The target is the phage gp6-like head-tail connector protein from a Candidatus Bathyarchaeota archaeon.

Target sequence: MVQVTVDRVRSKLNLTADDIPDSTVEAHIGDAAAWLTGEIGSTLNPEDCTEEERLAIEQLAAVYCYLTVTGTEATGYSVALTGLSFSGPAEKVAQIEFLRDQVLSFVKRRKHSDSGILSLEGK

Starting nanobody, numbered sequentially along the chain: QVQLVESGGGLVQPGRSLRLSCAASGYTFSFQLMAWYRQAPGKQRELVASIFNDGRSYYADSVKGRFTISRDNGKNTVYLQMNSLKPEDTAVYYCNVDLSDYWGQGTQVTVSS

Modelled complex:
């Protein structure tokens, strides 16, 4: 079992403490875990989770951090992940979209597993 | 565990070319995003170029038109062709896969007369 840390979240997008303070990253970690818990129907604990769960929480928290750093007012928590749009340099936007898509894939796999239905690939 | 091994760095004169390689190994799954970063002494590591498994590639403005990223999916290997090298390109170059926390030792590129 592993944990999510501020440094791991920042590193996903090459952010520093000057870009975003520790307390804001910690709030985004909590919000990411809560959103994922709601989506998959089982509690994800950022302090004690599997490596796959840690990765998903870190990826979503990094998306939230990017929204904060770019001044986007979307709270993330009330907006469907597929409805987010990102501003910034093309190479950064591509990285954020990758992280979002990885989170969506994790949710899809966990919903599939929790239903007990074998190997049904969704679109 | 993911292991990343960068190679191809060296000391070159301005205007010359180098080709960097990075072999990724570890998990049996395929990496979707491969990227090159660089870090000069006393500076933050910065993104240089990235490439997705479908061939879409992106470049930092400072290298656009001079550097080309490419990959060999069968070998889990990413390359950086660096043309028209400038002293400002002097750094340790690192590769990364899937925006992971795994990093190699890097390969030093030094551009000086």
């Amino acid at each position: 079992m592993v944990q999510v840390t501020v440094d791991r979240v920042r590193s996903k997008l090459n952010l520093t403490a000057d870009d975003i303070p520790d307390s804001t990253v910690e709030a985004h970690i909590g919000d990411a875990a809560a959103w994922l818990t709601g989506e998959i129907g089982s509690t994800l604990n950022p302090e004690d989770c599997t490596e796959e769960e840690r990765l998903a929480i870190e990826q979503l928290a990094a998306v939230y951090c990017y929204l904060t750093v770019t001044g986007t007012e979307a709270t993330g928590y009330s907006v469907a992940l597929t409805g987010l749009s990102f501003s910034g340099p093309a190479e950064k936007v591509a990285q954020i979209e990758f992280l979002r898509d990885q989170v969506l894939s994790f949710v899809k796999r966990r919903k599939h597993s929790d239903s007990g239905i074998l190997s049904l690939e969704g679109k | 565990q993911v292991q990343l091994v960068e190679s191809g760095g060296g000391l070159v004169q301005p205007g010359r070319s180098l080709r960097l390689s990075c072999a990724a190994s570890g998990y049996t799954f395929s990496f979707q995003l491969m990227a090159w970063y660089r870090q000069a002494p006393g500076k933050q590591r910065e993104l240089v170029a990235s490439i997705f498994n479908d061939g879409r590639s992106y470049y930092a403005d400072s290298v656009k038109g001079r550097f080309t990223i490419s990959r060999d999916n069968g070998k889990n290997t990413v390359y950086l062709q660096m043309n028209s090298l400038k002293p400002e390109d002097t750094a340790v170059y690192y590769c990364n896969v899937d925006l992971s926390d795994y990093w190699g030792q890097g390969t030093q590129v030094t551009v000086s007369s």

Every structure described here, and every gain, loss or tie, is computed rather than measured.

## Round 1: position 58

Tyr58→Phe removes the hydroxyl from a CDR2 ring that rests against the target's Ala90, Glu91 and Ala94. Predicted binding is sharply reduced, and the model cannot place the mutant reliably. The hydroxyl may matter at this partly polar patch, although the parent shows no hydrogen bond that would explain the loss.

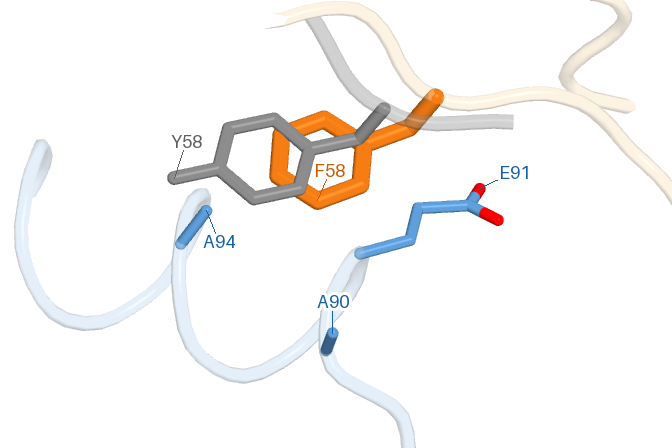
Tyr58→Phe beside target Ala90, Glu91 and Ala94, with the old side chain gray, the new one orange and the target's residues blue. These views use one predicted model apiece and draw its polar contacts as dashes; some don't hold up in repeat predictions, and the text doesn't count them.

## Round 2: positions 98 and 99

Asp98→Val and Leu99→Tyr alter CDR3 together. Asp98 lies against target Phe98, while the binder's Leu99 touches target Gln95, Phe98 and Leu99 and hydrogen-bonds through its backbone to Lys12. The pair ranks far lower and yields no dependable pose. Tyrosine may be too bulky here, but either mutation could be responsible.

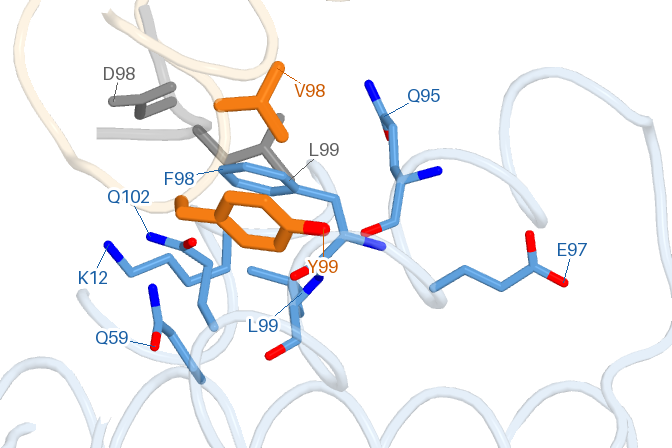
Asp98→Val and Leu99→Tyr overlaid on the parent's pose, near target Lys12, Gln95, Phe98 and Leu99.

## Round 3: position 33

Leu33→Thr changes a CDR1 residue that also leans on target Phe98. The modelled interface deteriorates badly, leaving the binder's position uncertain. Threonine is shorter and more polar, so it probably covers the aromatic ring less well.

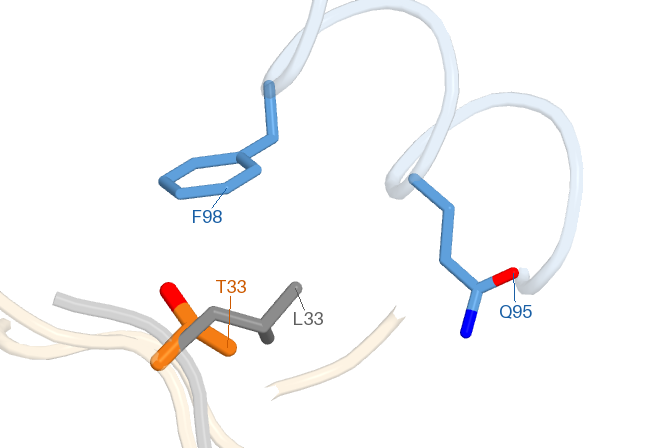
Leu33→Thr overlaid on the parent's pose, with target Gln95 and Phe98.

## Round 4: position 101

Asp101→Gln neutralizes a CDR3 residue that forms a salt bridge with target Arg8 but also sits near the like-charged Glu58. The mutant underperforms heavily in silico, and no convincing complex emerges. The charge's attraction to the target seems to outweigh any repulsion from Glu58.

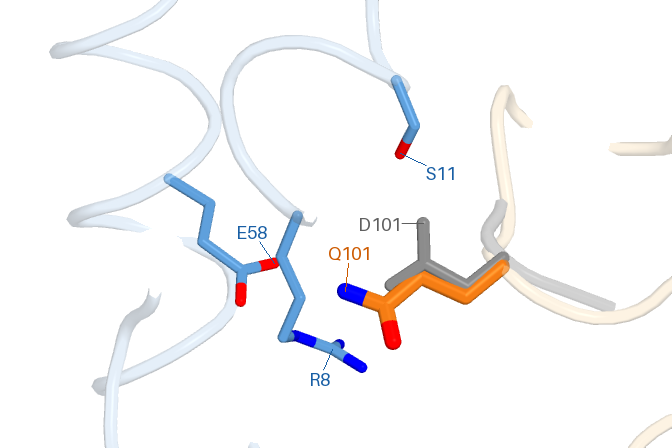
Asp101→Gln overlaid on the parent's pose, near target Arg8, Ser11 and Glu58.

## Round 5: position 27

Tyr27→Val shrinks a CDR1 residue that has no lasting contact with the target. Predicted binding is improved, and this design becomes the parent. Valine makes no steady contact either, so the contacts do not explain the gain. An effect on the loop's shape is one possibility.

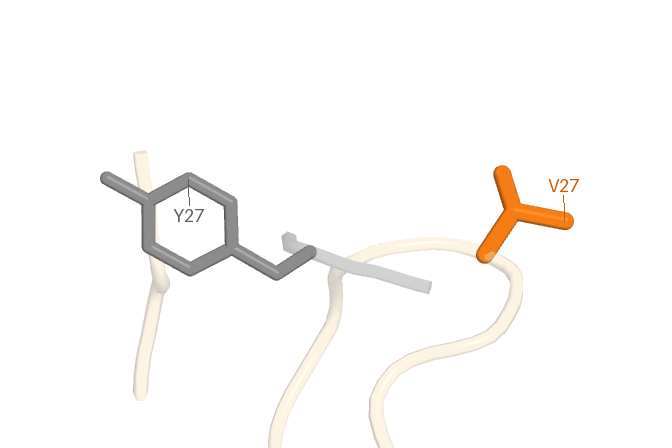
Tyr27→Val with the old binder overlaid on the new pose and no target residue close enough to draw.

## Round 6: positions 50 and 101

Ser50→Leu enlarges a CDR2 residue with no steady hold on the target, and Asp101→Glu lengthens the acid paired with target Arg8. The modelled interaction gets stronger, and both mutations are carried forward.

Leu50 now packs against target Glu91 and Gln95, while Glu101 keeps the Arg8 salt bridge and also pairs with Arg54. Leucine plausibly fills a gap beside the helix, and the longer acid can reach farther. Neither mutation is tested alone, so the credit cannot be divided.

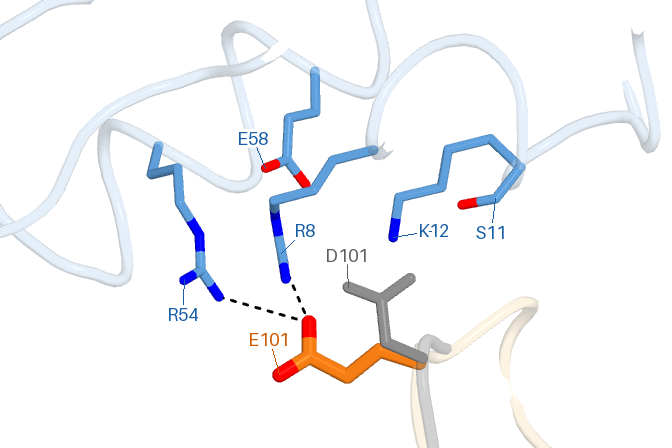
Asp101→Glu among target Arg8, Lys12, Arg54 and Glu58.

## Round 7: positions 59 and 100

Tyr59→Trp in CDR2 and Ser100→Arg in CDR3 replace residues that only graze target Glu91 and Lys12, respectively. This design ranks far below the parent, with no trustworthy pose. Arginine may be repelled by Lys12, or tryptophan may crowd its surroundings.

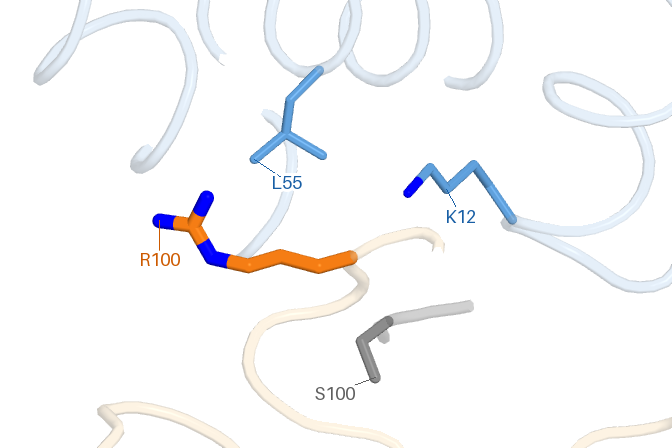
Ser100→Arg near target Lys12 and Leu55.

## Round 8: positions 59 and 99

Tyr59→Lys puts a positive charge where the ring brushes target Glu91. Leu99→Gln makes the side chain against target Gln95, Phe98 and Leu99 polar. Together they greatly reduce predicted binding.

Lys59 still only skims Glu91, without a salt bridge. Gln99 keeps the leucine's contacts and adds a hydrogen bond to the backbone of target Lys12. Burying an amide among nonpolar groups may cost more than that bond returns, though losing Tyr59 could also be the cause.

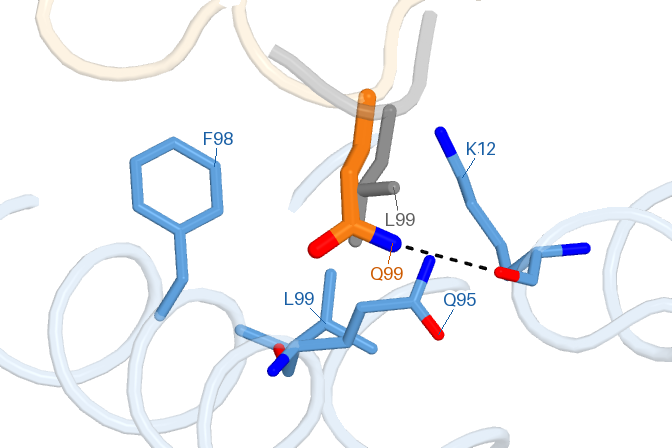
Leu99→Gln with target Lys12, Gln95, Phe98 and Leu99.

## Round 9: position 98

Asp98→Glu adds one methylene to the acid lying against target Phe98. The modelled interaction gets much weaker, and the binder finds no well-defined placement. Since the charge is preserved, aspartate's particular size and shape probably matter.

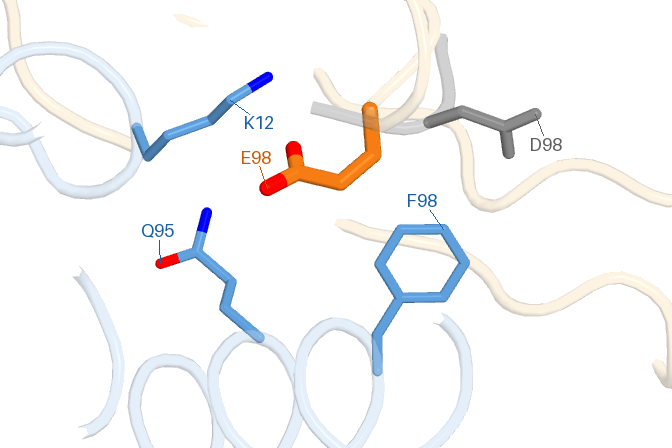
Asp98→Glu overlaid on the parent's pose, near target Lys12, Gln95 and Phe98.

## Round 10: positions 50 and 99

Leu50→Phe enlarges the residue on target Glu91 and Gln95, and Leu99→Asn places a short amide by target Gln95, Phe98 and Leu99. In silico, the combination underperforms by a wide margin and gives no reliable complex. Crowding at position 50 and lost hydrophobic packing at position 99 are both plausible.

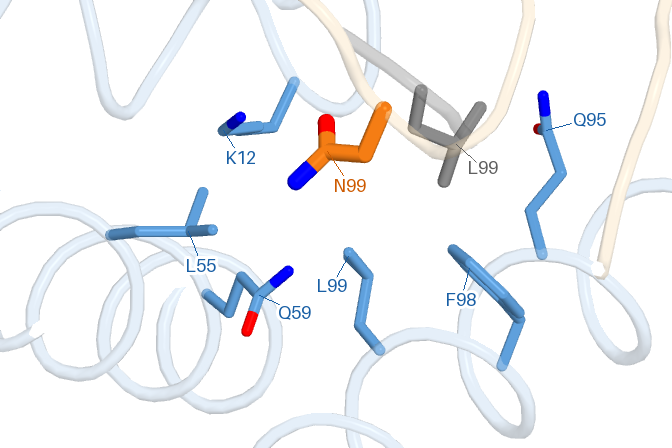
Leu99→Asn overlaid on the parent's pose, among target Lys12, Gln95, Phe98 and Leu99.

## Round 11: position 100

Ser100→Gly removes a side chain from a CDR3 position in glancing contact with target Lys12. Predicted binding is reduced. Glycine loses even that light touch, and its flexibility may loosen the loop between the binder's Leu99 and Glu101.

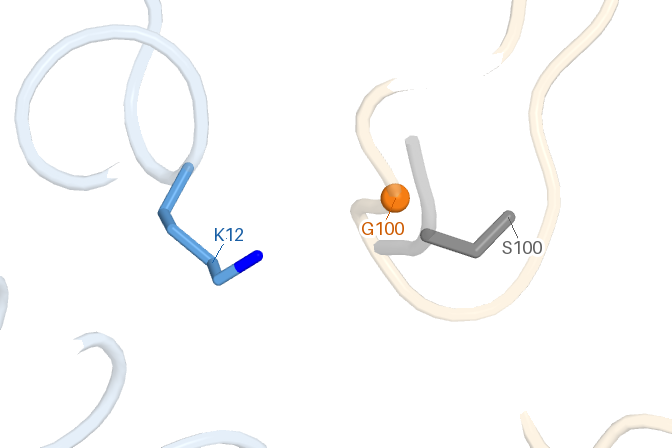
Ser100→Gly beside target Lys12.

## Round 12: positions 50 and 58

Leu50→Gln and Tyr58→Arg replace CDR2 residues that together cover target Ala90, Glu91, Ala94 and Gln95. The modelled interface deteriorates severely, and the pose is unresolved. Although arginine could in principle pair with Glu91, flexible polar chains may cover this helix poorly. Their separate effects are unknown.

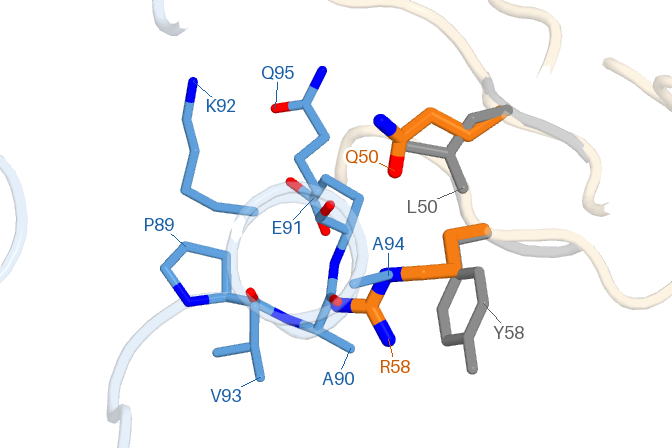
Leu50→Gln and Tyr58→Arg overlaid on the parent's pose, along target Ala90, Glu91, Ala94 and Gln95.

## Round 13: position 33

Leu33→Phe puts an aromatic ring where leucine meets target Phe98. The mutant ranks much lower and cannot be positioned with confidence. With both a smaller polar residue and a larger nonpolar one faring poorly, this site seems to need leucine's shape as well as its hydrophobicity.

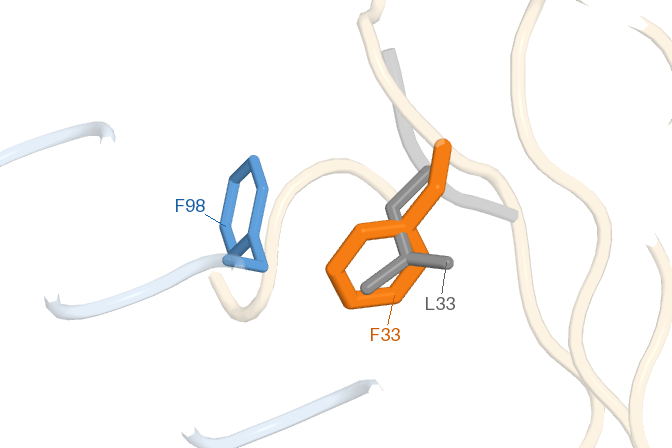
Leu33→Phe next to target Phe98.

## Round 14: position 99

Leu99→Phe enlarges the CDR3 side chain nestled against target Gln95, Phe98 and Leu99. Predicted binding falls steeply, with no settled pose. The space probably suits a branched aliphatic group better than a rigid ring, which would also fit the tyrosine result in round 2.

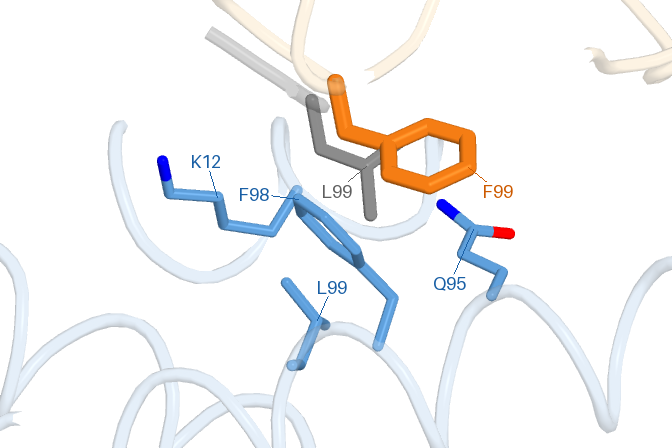
Leu99→Phe among target Lys12, Gln95, Phe98 and Leu99.

## Round 15: position 99

Leu99→Asp brings a negative charge to the same site, where the leucine's backbone hydrogen-bonds to target Lys12. The modelled interaction gets weaker, though less drastically than with phenylalanine.

Asp99 forms a salt bridge with target Lys12, hydrogen-bonds to Gln59 and still touches Phe98 and Leu99. It loses the Gln95 contact and the backbone hydrogen bond. Elsewhere, the binder's Leu50 trades target Glu91 for Ala94, and its Asp61 comes close to the like-charged Glu91. The new polar contacts seem to repay only part of what leucine provided.

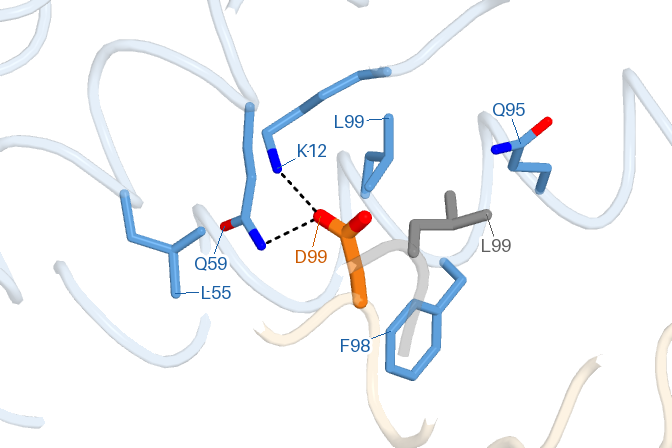
Leu99→Asp with target Lys12, Gln59, Gln95, Phe98 and Leu99.

## Round 16: position 58

Tyr58→Trp widens the ring lying on target Ala90, Glu91 and Ala94. It ranks far lower than the parent, and the model offers no credible pose. Phenylalanine also fared badly, so aromaticity alone appears insufficient, and tyrosine's size and hydroxyl may both count.

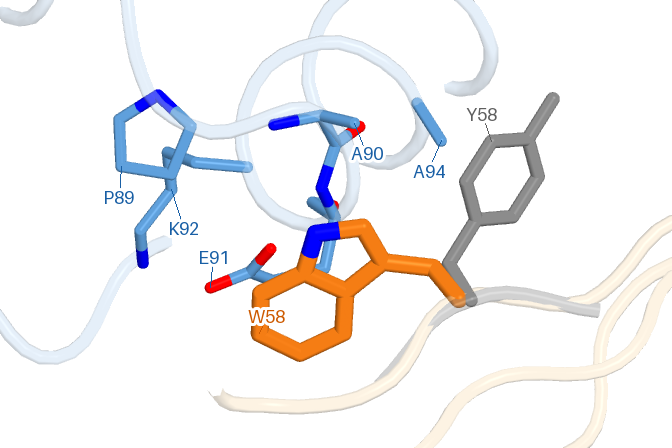
Tyr58→Trp overlaid on the parent's pose, beside target Ala90, Glu91 and Ala94.

## Round 17: position 53

Asn53→Asp adds a charge to a CDR2 residue that has no persistent target contact. The mutant outperforms the parent in silico and takes its place. Asp53 does not engage the target either, and the binder's Glu101 actually loses its salt bridge to target Arg8. The contacts leave this gain unexplained, though loop conformation or longer-range electrostatics could contribute.

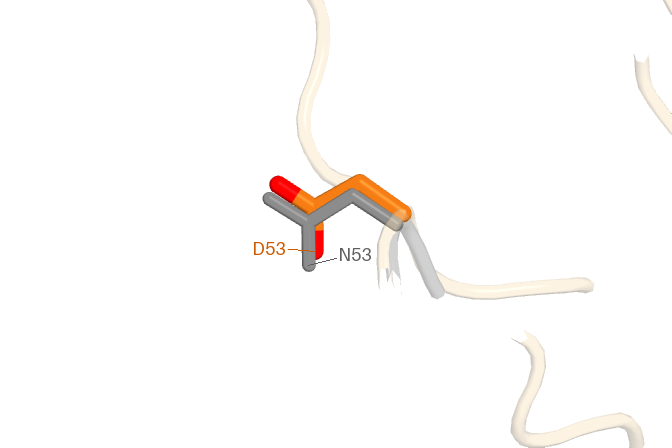
Asn53→Asp, with no target residue near enough to be drawn.

## Round 18: position 33

Leu33→Asn sets a small amide where leucine packs against target Phe98. The modelled interface deteriorates greatly, and the binder shifts.

Asn33 touches target Phe98 and Gln102, and hydrogen-bonds to the target's Asp101, Gln102 and Phe98 backbone. The binder's Phe31, Ala35 and Leu47 pick up target Arg109, Phe98 and Gln95, respectively. Meanwhile its Gln32 leaves Phe98, Leu50 leaves Glu91, and Arg45 loses its backbone hydrogen bond to target Asn14. The added hydrogen bonds apparently cannot make up for disturbing the arrangement that leucine supports.

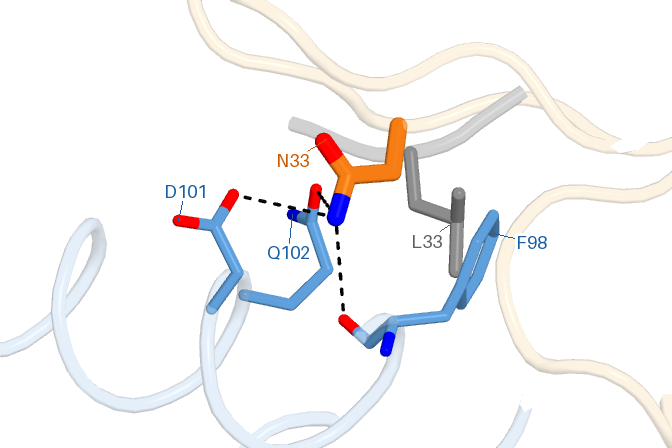
Leu33→Asn near target Phe98, Asp101 and Gln102, with the old binder overlaid on the new pose.

## Round 19: position 52

Phe52→Met swaps the CDR2 ring on target Ala94 and Phe98 for a flexible nonpolar chain. Predicted binding is essentially unchanged, and the parent is retained. Methionine makes only faint contact with Phe98, which suggests that the ring's packing contributes relatively little.

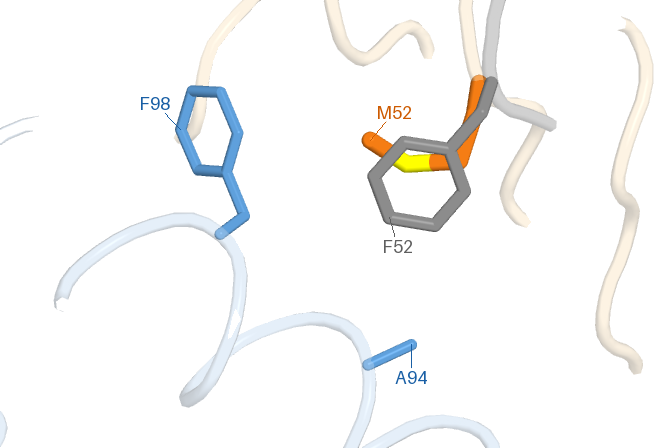
Phe52→Met beside target Ala94 and Phe98.

## What the predictions favor

The best design is the round 17 nanobody, carrying Tyr27→Val, Ser50→Leu, Asn53→Asp and Asp101→Glu. It ranks far above the starting design, and its interface is modelled with confidence.

Final sequence: QVQLVESGGGLVQPGRSLRLSCAASGVTFSFQLMAWYRQAPGKQRELVALIFDDGRSYYADSVKGRFTISRDNGKNTVYLQMNSLKPEDTAVYYCNVDLSEYWGQGTQVTVSS

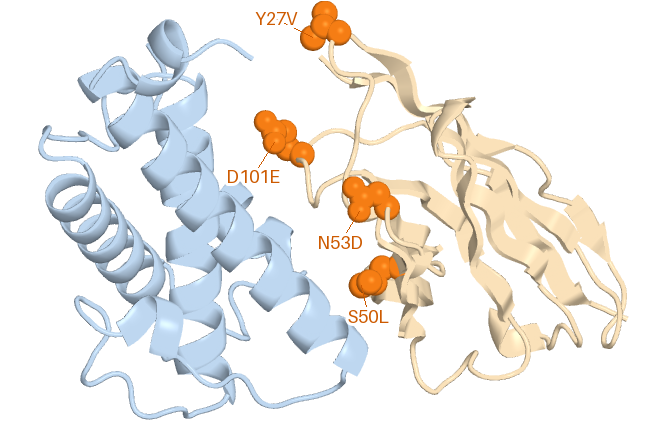
The whole final complex, with the target pale blue, the binder pale orange and the side chains that differ from the start as orange spheres.

The predictions favor a close fit around target Phe98, with leucine at binder positions 33 and 99 and the short aspartate at 98. Along the same helix, they favor Tyr58 over target Ala90, Glu91 and Ala94. Leu50 against Glu91 and Gln95 also appears suitable, although it is only tested alongside another mutation. Position 52 accepts either phenylalanine or methionine.

Near the target's arginines, the models prefer an acid at binder position 101, where glutamate ends up packing on Arg8 and forming a salt bridge with Arg54. Serine does better than glycine at position 100. Val27 and Asp53 help without steadily touching the target, so positions outside the contact surface are worth exploring.

Several untested binder residues complete the modelled interface. Gln32 packs on target Phe98 and hydrogen-bonds to Gln102. In the framework, Tyr37 hydrogen-bonds to target Gln95, Gln44 and Arg45 hydrogen-bond to Asn14, and Leu47 rests on Glu91.

The predictions argue against neutralizing binder position 101, lengthening Asp98, replacing Tyr58 with another ring, or putting aromatic or polar side chains at 33 and 99. At those two leucines, even new hydrogen bonds or a salt bridge do not appear to compensate for a well-fitted hydrophobic side chain.